# Questions and answers on a minibinder for a DUF2812 domain-containing protein

The target is a DUF2812 domain-containing protein from Bacillaceae.

Target sequence: MKKVKYRLFLDHEKEEKWINDMAVNGWNLEKFAFSRFIFTKGEPGKFVYRNELISGMSTTEKKDYFEILKDSGITIIQEFGGWIYMKKANPTVHLKYLQI

Starting binder, the first parent sequence: DKEEEELEKKVKKKVKAFNKIGEKQDKEEDEDGDDEEQKKREERLEKIFKKIEEEIFDLYQEIRARYAEASGTYPSKPAKEAIELRRKKKELQ

A model of the two together, with the target as the first chain:
Amino acid sequence: MKKVKYRLFLDHEKEEKWINDMAVNGWNLEKFAFSRFIFTKGEPGKFVYRNELISGMSTTEKKDYFEILKDSGITIIQEFGGWIYMKKANPTVHLKYLQI
Amino acid sequence: DKEEEELEKKVKKKVKAFNKIGEKQDKEEDEDGDDEEQKKREERLEKIFKKIEEEIFDLYQEIRARYAEASGTYPSKPAKEAIELRRKKKELQ
């Protein structure tokens, strides 16, 4: 099951918070294409999402960085507009939602 | 400069209008069970969204980058570590 939402964010921290709020409610970001976010229904809070500006990195720096991300269990969802959107499994989400 | 500030202010205004439409679409999608009506609404909204996106595209990503640079959170710790690891690899060779 999928949801498509249209949003623009000038503040990347607000964008990141919104993506993570969606994930907490069981909607995981699958794909992004300028303003258009595609979410898939999944386990609430399974992933933590992060977006980063990478436009200032050299090709070599990006290569090194992406290898580190892969080795750390981080998935790059999308690179767009000088940004990467990534996710990592959240090993502590279980404690956040079940205990409090 | 003054003209750049007015263009940025205009982009901020269009972003707010864009998001208001997006939020309204979310409510209607949750309430609307008619597949044909939903498809027609989505087609109309896609035209509206595309028009706004074309108007602001050039400045939108520039403003986002400036916000990120001003926040001081970039580049992240993993990016800094990747750069350092590459430097150490060169020293070993």

Every structure and every verdict on binding here is computed from a modelled interface, and nothing has been measured.

## Helix 2 against the target's F9 to E15 stretch

True or false: E53D + I63K + A65L + P78Y would cost the binder some of its predicted binding to the target?

True, binding is predicted to drop, so the parent sequence stays as it is. In the binder's second helix, E53 packs on target F34 and hydrogen-bonds to S35, while D53 reaches neither. Aspartate is one carbon shorter, which probably explains the lost reach. K63 nearly loses the contact I63 makes with L10. L65 does pack on L53, and Y78, at the start of helix 3, finds I100. The four mutations come together, so none can be blamed alone.

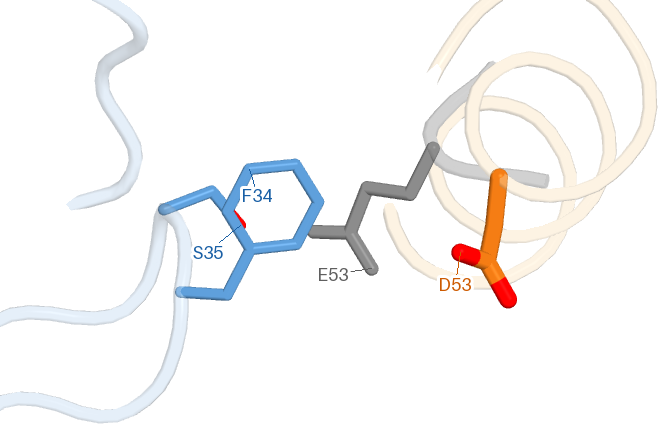
Close-up of E53D, with the old side chain in gray, the new one in orange and target residues F34 and S35 in blue. Only one of the repeated predictions is pictured each time, with dashes for its possible hydrogen bonds; only those that persist from model to model count as bonds in the text.

Suppose the parent sequence acquires V11Y + R64Y: which way would predicted binding move?

Downward, most likely, and neither mutation is kept. R64, in the middle of helix 2, is a hub: it packs on F9, L10 and W83, hydrogen-bonds to the backbone of F9 and to Y85, and forms a salt bridge with E15. Y64 has no steady contact with the target. Tyrosine carries no positive charge to pair with E15, a likely part of the loss. On helix 1, Y11 gains packing on L10, but the binder settles differently on the target and Y60 loses its hold on L8 and F9.

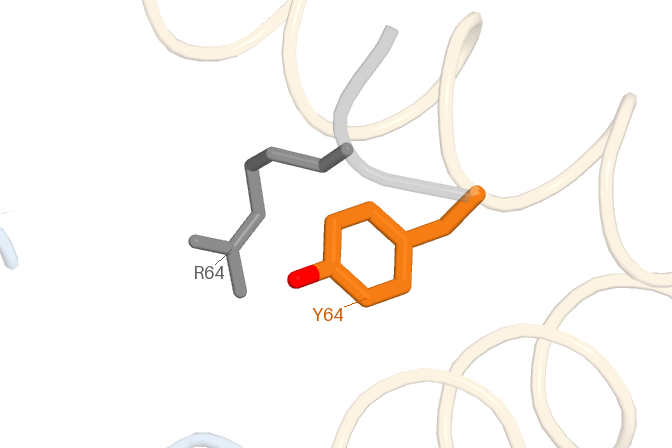
Close-up of R64Y, with the old binder laid onto the new pose and no target residue close enough to be drawn.

So if I introduce D26S + E29R + R64N + A68L, does predicted binding go down?

Yes, and by a large margin, so the parent sequence is unchanged. On helix 1, D26 forms salt bridges with K5 and R7; S26 has only a hydrogen bond to the backbone of V4. R29 packs on V4. On helix 2, N64 merely grazes L53, G81 and W83, and L68 gives up the packing of A68 on L53 and W83. A plausible reason is lost charge pairing, since serine and asparagine are both neutral where D26 and R64 are charged. The round cannot say which mutation matters most.

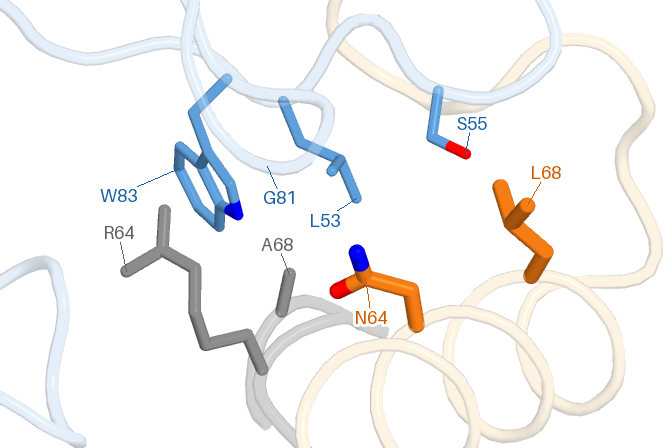
Close-up of R64N and A68L, with the old binder laid onto the new pose, near target L53, S55, G81 and W83.

Is the binder predicted to bind worse after F49L + S71Y than the parent sequence does?

No, it is expected to bind about the same, and the parent sequence stays. L49 still packs on Y6, as F49 does. Near the end of helix 2, S71 hardly meets the target, whereas Y71 hydrogen-bonds to D11 and packs on D11, H12 and E13. R64 loses its packing on F9 meanwhile. The contacts don't show why such a busy new side chain brings no predicted gain.

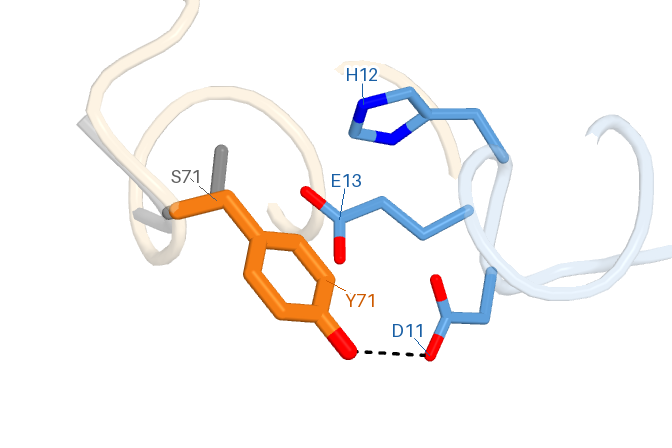
Close-up of S71Y beside target D11, H12 and E13.

## The loop and helix 3 beside E52 to E61

True or false: F57K + Q61L + S76G + A79G would cost the binder some of its predicted binding?

False; it is predicted to gain binding, and all four mutations enter the parent sequence. On helix 2, K57 keeps the packing of F57 on F34 and F80, and L61 packs on G81, where Q61 makes only light contact. In the loop, S76 hydrogen-bonds to E52; G76 instead forms a backbone-to-backbone hydrogen bond with L53. G79, on helix 3, loses the packing of A79 on Y65. Nearby, P75 now packs on L53, P78 on E52 and K80 on E61. The apolar leucine may suit G81 better than glutamine, but the gain belongs to the group.

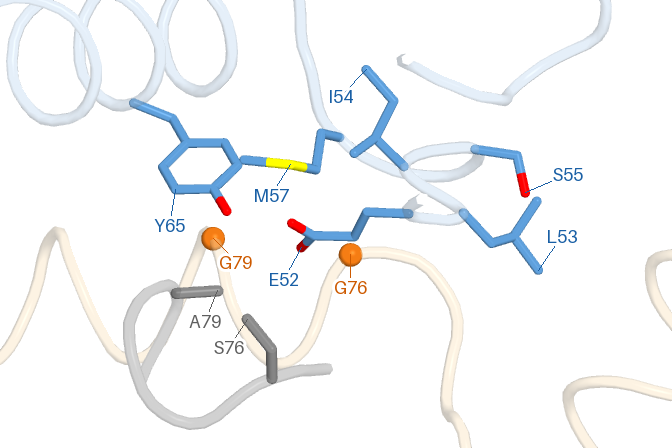
Close-up of S76G and A79G, with the old binder laid onto the new pose, near target E52, L53, I54, S55, M57 and Y65.

If this new parent sequence were to take on K57R + P78A, which direction would predicted binding go?

Probably nowhere; it stays flat, and neither mutation is adopted. R57 packs on F34 and F80 just as K57 does. Both side chains are long and positively charged, which likely makes them interchangeable here. A78 loses the firm packing of P78 on E52, at no visible cost in this pairing.

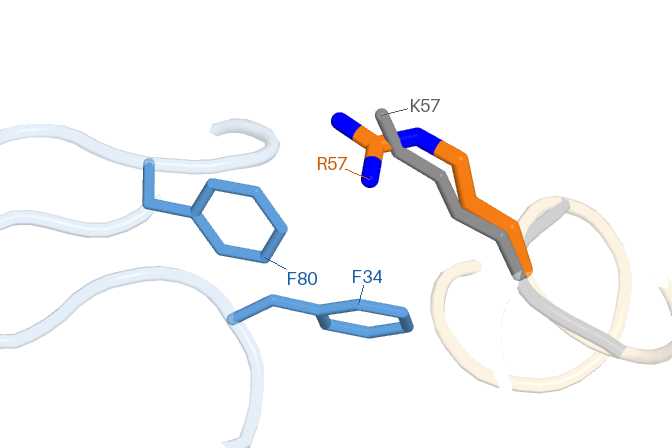
Close-up of K57R beside target F34 and F80.

So if I introduce N19E + Y74L + K80T + I83F, does predicted binding fall?

Yes, heavily, and the parent sequence is kept. On helix 1, N19 packs on R7 and hydrogen-bonds to the backbone of L8; E19 only skims L8, F9 and L10. Y74 and L74 both touch L53 lightly. On helix 3, K80 packs on M57 and E61, and I83 packs on E61, D64, Y65 and I68, yet T80 and F83 have no steady contact. Phenylalanine is bulkier than isoleucine and may not fit the same space. The whole binder also shifts, so the blame cannot be divided.

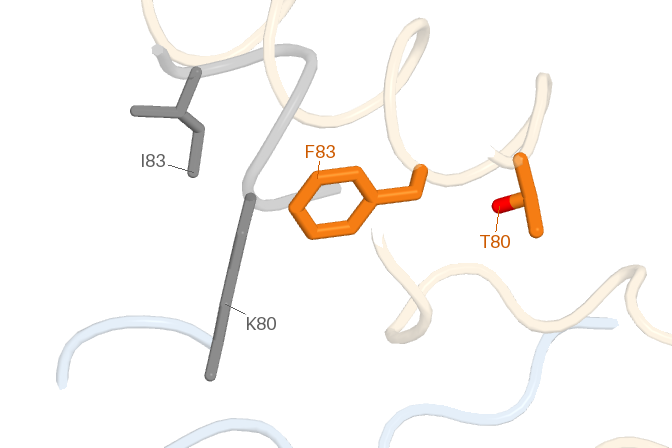
Close-up of I83F and K80T, with the old binder laid onto the new pose and no target residue close enough to be drawn.

## Helix 1 beside Y6 and R7

Is the binder with D26F + E53L predicted to be a worse binder than the parent sequence?

No, the two are predicted to bind about equally, so the parent sequence stands. F26 still packs on K5 but gives up the salt bridges of D26 with K5 and R7. L53 loses the hydrogen bond of E53 to S35, while packing on L8, F34 and S35. Leucine's added apolar contact may offset some of the lost polar ones.

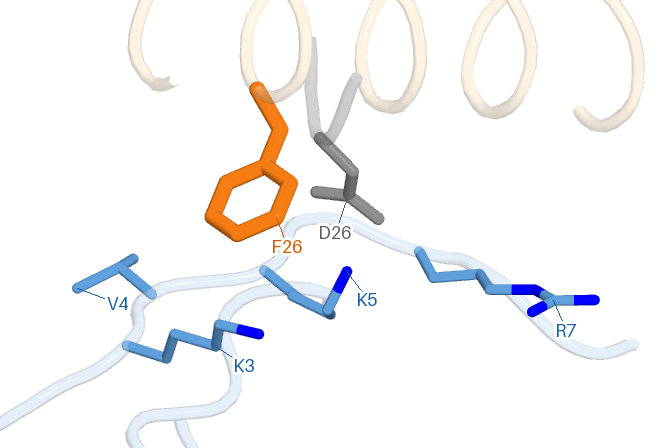
Close-up of D26F beside target K3, V4, K5 and R7.

True or false: G22Q + E23A + E53D + I56L would cost the binder some of its predicted binding?

False; binding is predicted to hold, though without a gain, and the parent sequence is unchanged. On helix 1, the backbone of G22 hydrogen-bonds to R7; Q22 packs on Y6 instead. Residue 23 grazes R7 either way. D53 keeps the packing on F34 but not the hydrogen bond to S35, and L56 loses the light touch of I56 on L8. F49 moves from Y6 to F34 and S35. Gains and losses may simply offset one another.

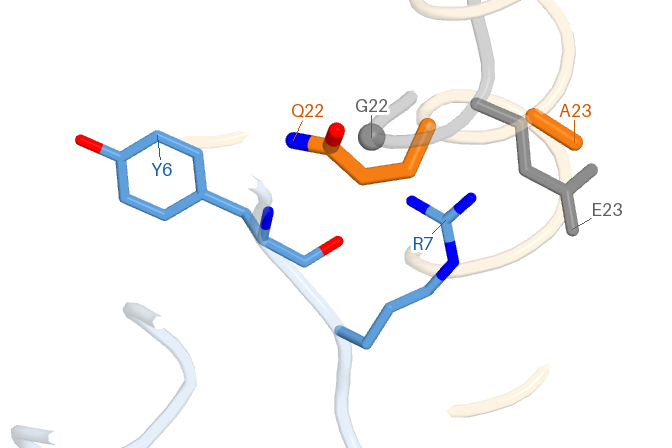
Close-up of G22Q and E23A beside target Y6 and R7.

## The face of helix 2 over L10 and G81

In a hypothetical where the parent sequence acquires R64K + Y67L, which way would predicted binding move?

Upward, most likely, and both mutations are carried forward. K64 keeps the salt bridge with E15, the hydrogen bond to the backbone of F9, and the packing on L10 and W83. It adds H12, but loses packing on F9 and the hydrogen bond to Y85. L67 keeps the packing of Y67 on L10 and drops D11. Lysine retains the positive charge facing E15, which probably lets it stand in for arginine. A65 and T73 now pack on L53, and A68 on H12. The two mutations' shares can't be separated.

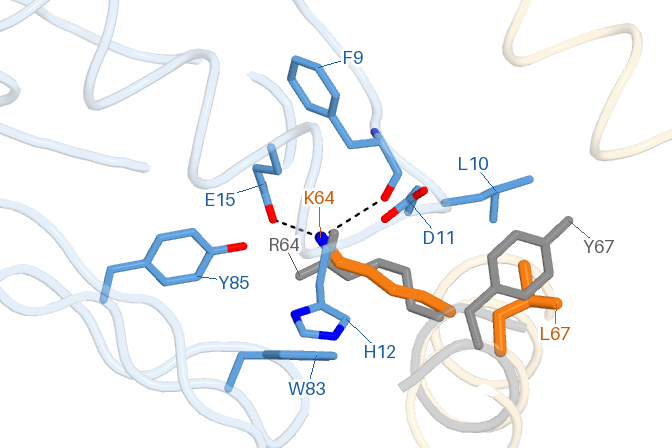
Close-up of R64K and Y67L near target F9, L10, D11, H12, E15, W83 and Y85.

So if I introduce D30E + I63A, does predicted binding go down?

No, it holds about steady, and the parent sequence keeps D30 and I63. On helix 1, D30 just brushes K3, and E30 loses even that. On helix 2, I63 packs on L10, while A63 scarcely reaches it, as expected from a smaller side chain. Other binder residues still cover L10, which may cushion the change.

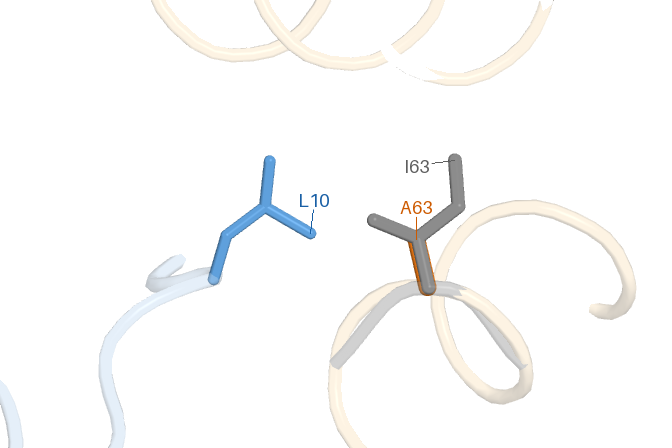
Close-up of I63A beside target L10.

Is the binder predicted to be worse after L61P + L67M than the parent sequence is?

No, it is predicted to bind better, and both mutations join the parent sequence. P61 still packs on G81 but leaves F80; M67 keeps the packing on L10. Elsewhere, I56 packs on L8, K64 regains a hydrogen bond to Y85, and the backbone of G79 hydrogen-bonds to E52, though K57 loses F80. Proline often disturbs a helix, so this result is surprising. The new contacts elsewhere may help, but the round does not show which mutation brings them.

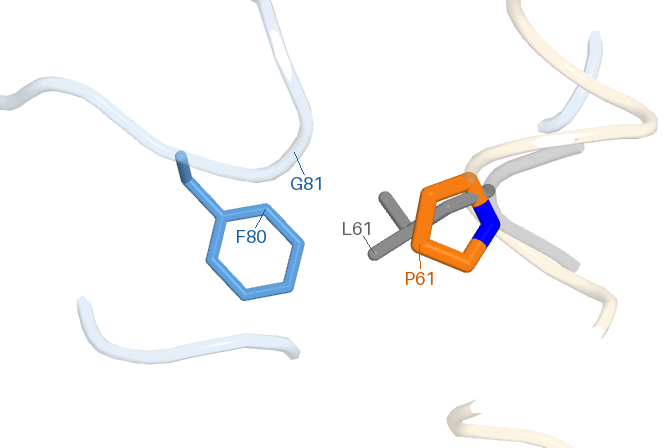
Close-up of L61P beside target F80 and G81.

## K80, with positions 15, 23, 26, 53 and 64

True or false: E53D + K80Y would cost the binder some of its predicted binding?

True, and the predicted loss is large, so the parent sequence remains. D53 packs on F34 but gives up S35, both the packing and the hydrogen bond. K80 packs on M57 and E61; in Y80 only a backbone hydrogen bond to E52 replaces that. The binder shifts, and K64 loses its hydrogen bond to the backbone of F9. Tyrosine lacks lysine's positive charge beside acidic E61, a possible factor, though the pair cannot be split.

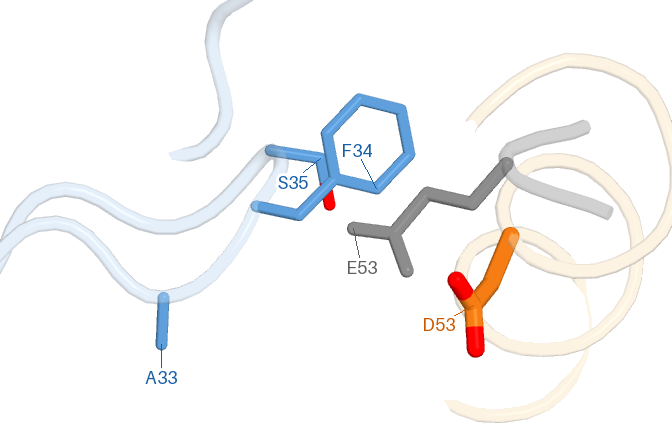
Close-up of E53D beside target A33, F34 and S35.

Suppose the parent sequence acquires E23W + K80Y: where would predicted binding go?

Sharply downward, most likely, and both mutations are dropped. W23 packs on R7 as E23 does, but Y80 only brushes E52 and Y65. The binder shifts again: T73 loses L53, G76 loses its backbone hydrogen bond with L53, and P78 loses E52. The missing positive charge at 80 may contribute here too, but W23 is not cleared.

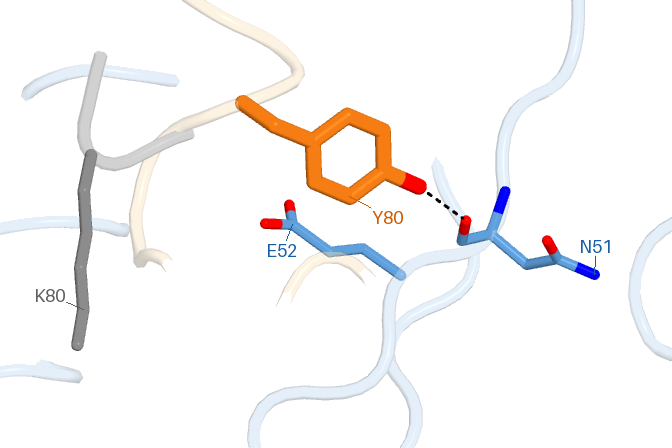
Close-up of K80Y, with the old binder laid onto the new pose, near target N51 and E52.

So if I introduce V15L + K64Y, does predicted binding drop?

Yes, by a lot, and the parent sequence is kept. L15, on helix 1, packs on L8 and L10 exactly as V15 does. Y64 packs only on G81, losing all of K64's contacts with F9, L10, H12, E15, W83 and Y85. With no positive charge to offer E15, tyrosine is the likelier culprit.

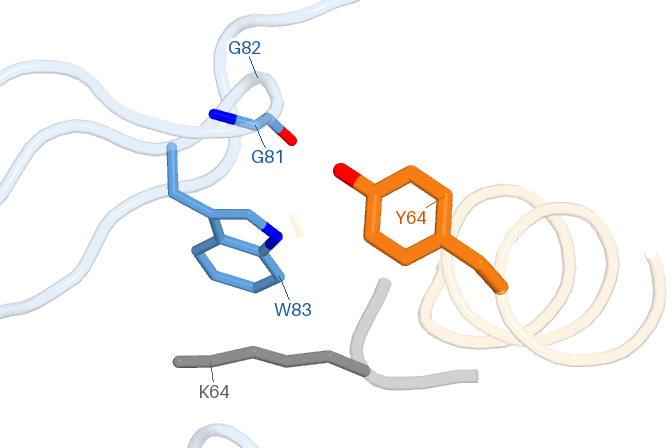
Close-up of K64Y, with the old binder laid onto the new pose, near target G81, G82 and W83.

Is the binder predicted to be worse after D26W + K64S + P75F + K80Y than the parent sequence is?

Yes, it is predicted to bind far worse, and none of the four is kept. W26 packs on K3, V4, K5, M22, W27 and F39, but loses the salt bridges with K5 and R7. S64 has no steady contact. F75 still packs on L53, and Y80 still packs on M57 and E61, adding a hydrogen bond to the backbone of G56. Small, neutral serine cannot replace lysine's charge near E15, which may outweigh the new packing. The binder shifts as well, and the effects stay entangled.

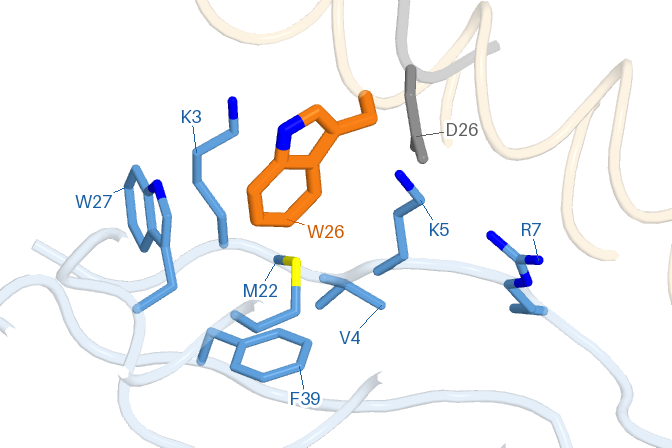
Close-up of D26W near target K3, V4, K5, R7, M22, W27 and F39.

The best design is therefore the parent sequence that gained L61P + L67M. It is predicted to bind far better than the starting binder, with a confidently modelled interface.

Best binder: DKEEEELEKKVKKKVKAFNKIGEKQDKEEDEDGDDEEQKKREERLEKIFKKIEEEIKDLYPEIKARMAEASGTYPGKPGKEAIELRRKKKELQ

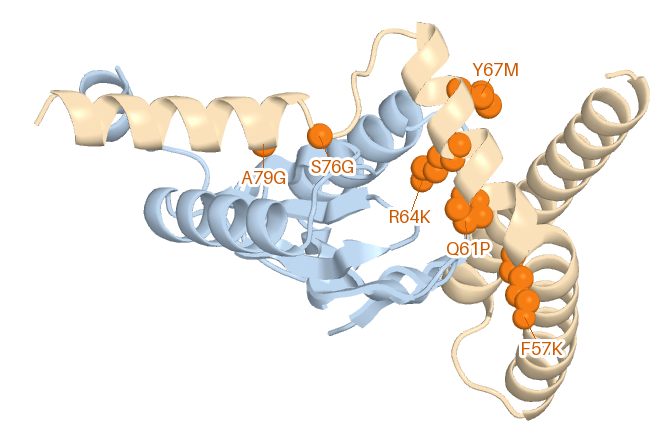
The whole final complex, with the target in pale blue, the binder in pale orange and the side chains that differ from the start as orange spheres.

## What this target wants from a binder

Which positions carry the interface? The predictions point most firmly to binder position 64, which wants a long, positively charged side chain facing E15, F9, L10 and W83. Lysine serves there, while tyrosine, asparagine and serine each appear in rounds with predicted losses.

What belongs around it? Apolar side chains suit position 67 over L10, where leucine and then methionine arrive in improved designs, and position 61 by G81, where leucine and then proline do. Position 57 accepts lysine or arginine against F34. Glycines at 76 and 79 came in with a predicted gain, but only as part of a group.

What should be avoided? Replacing K80, which packs on M57 and E61, is a poor bet: threonine and tyrosine appear only in rounds with large predicted losses, though always with other mutations. N19 and I83 also look worth keeping, on the evidence of one shared round.

What stays open? D26 pairs with K5 and R7, yet phenylalanine is tolerated there in one combination. E53 bonds to S35, yet leucine and, in one round, aspartate hold steady. The predictions favor keeping both without proving either essential.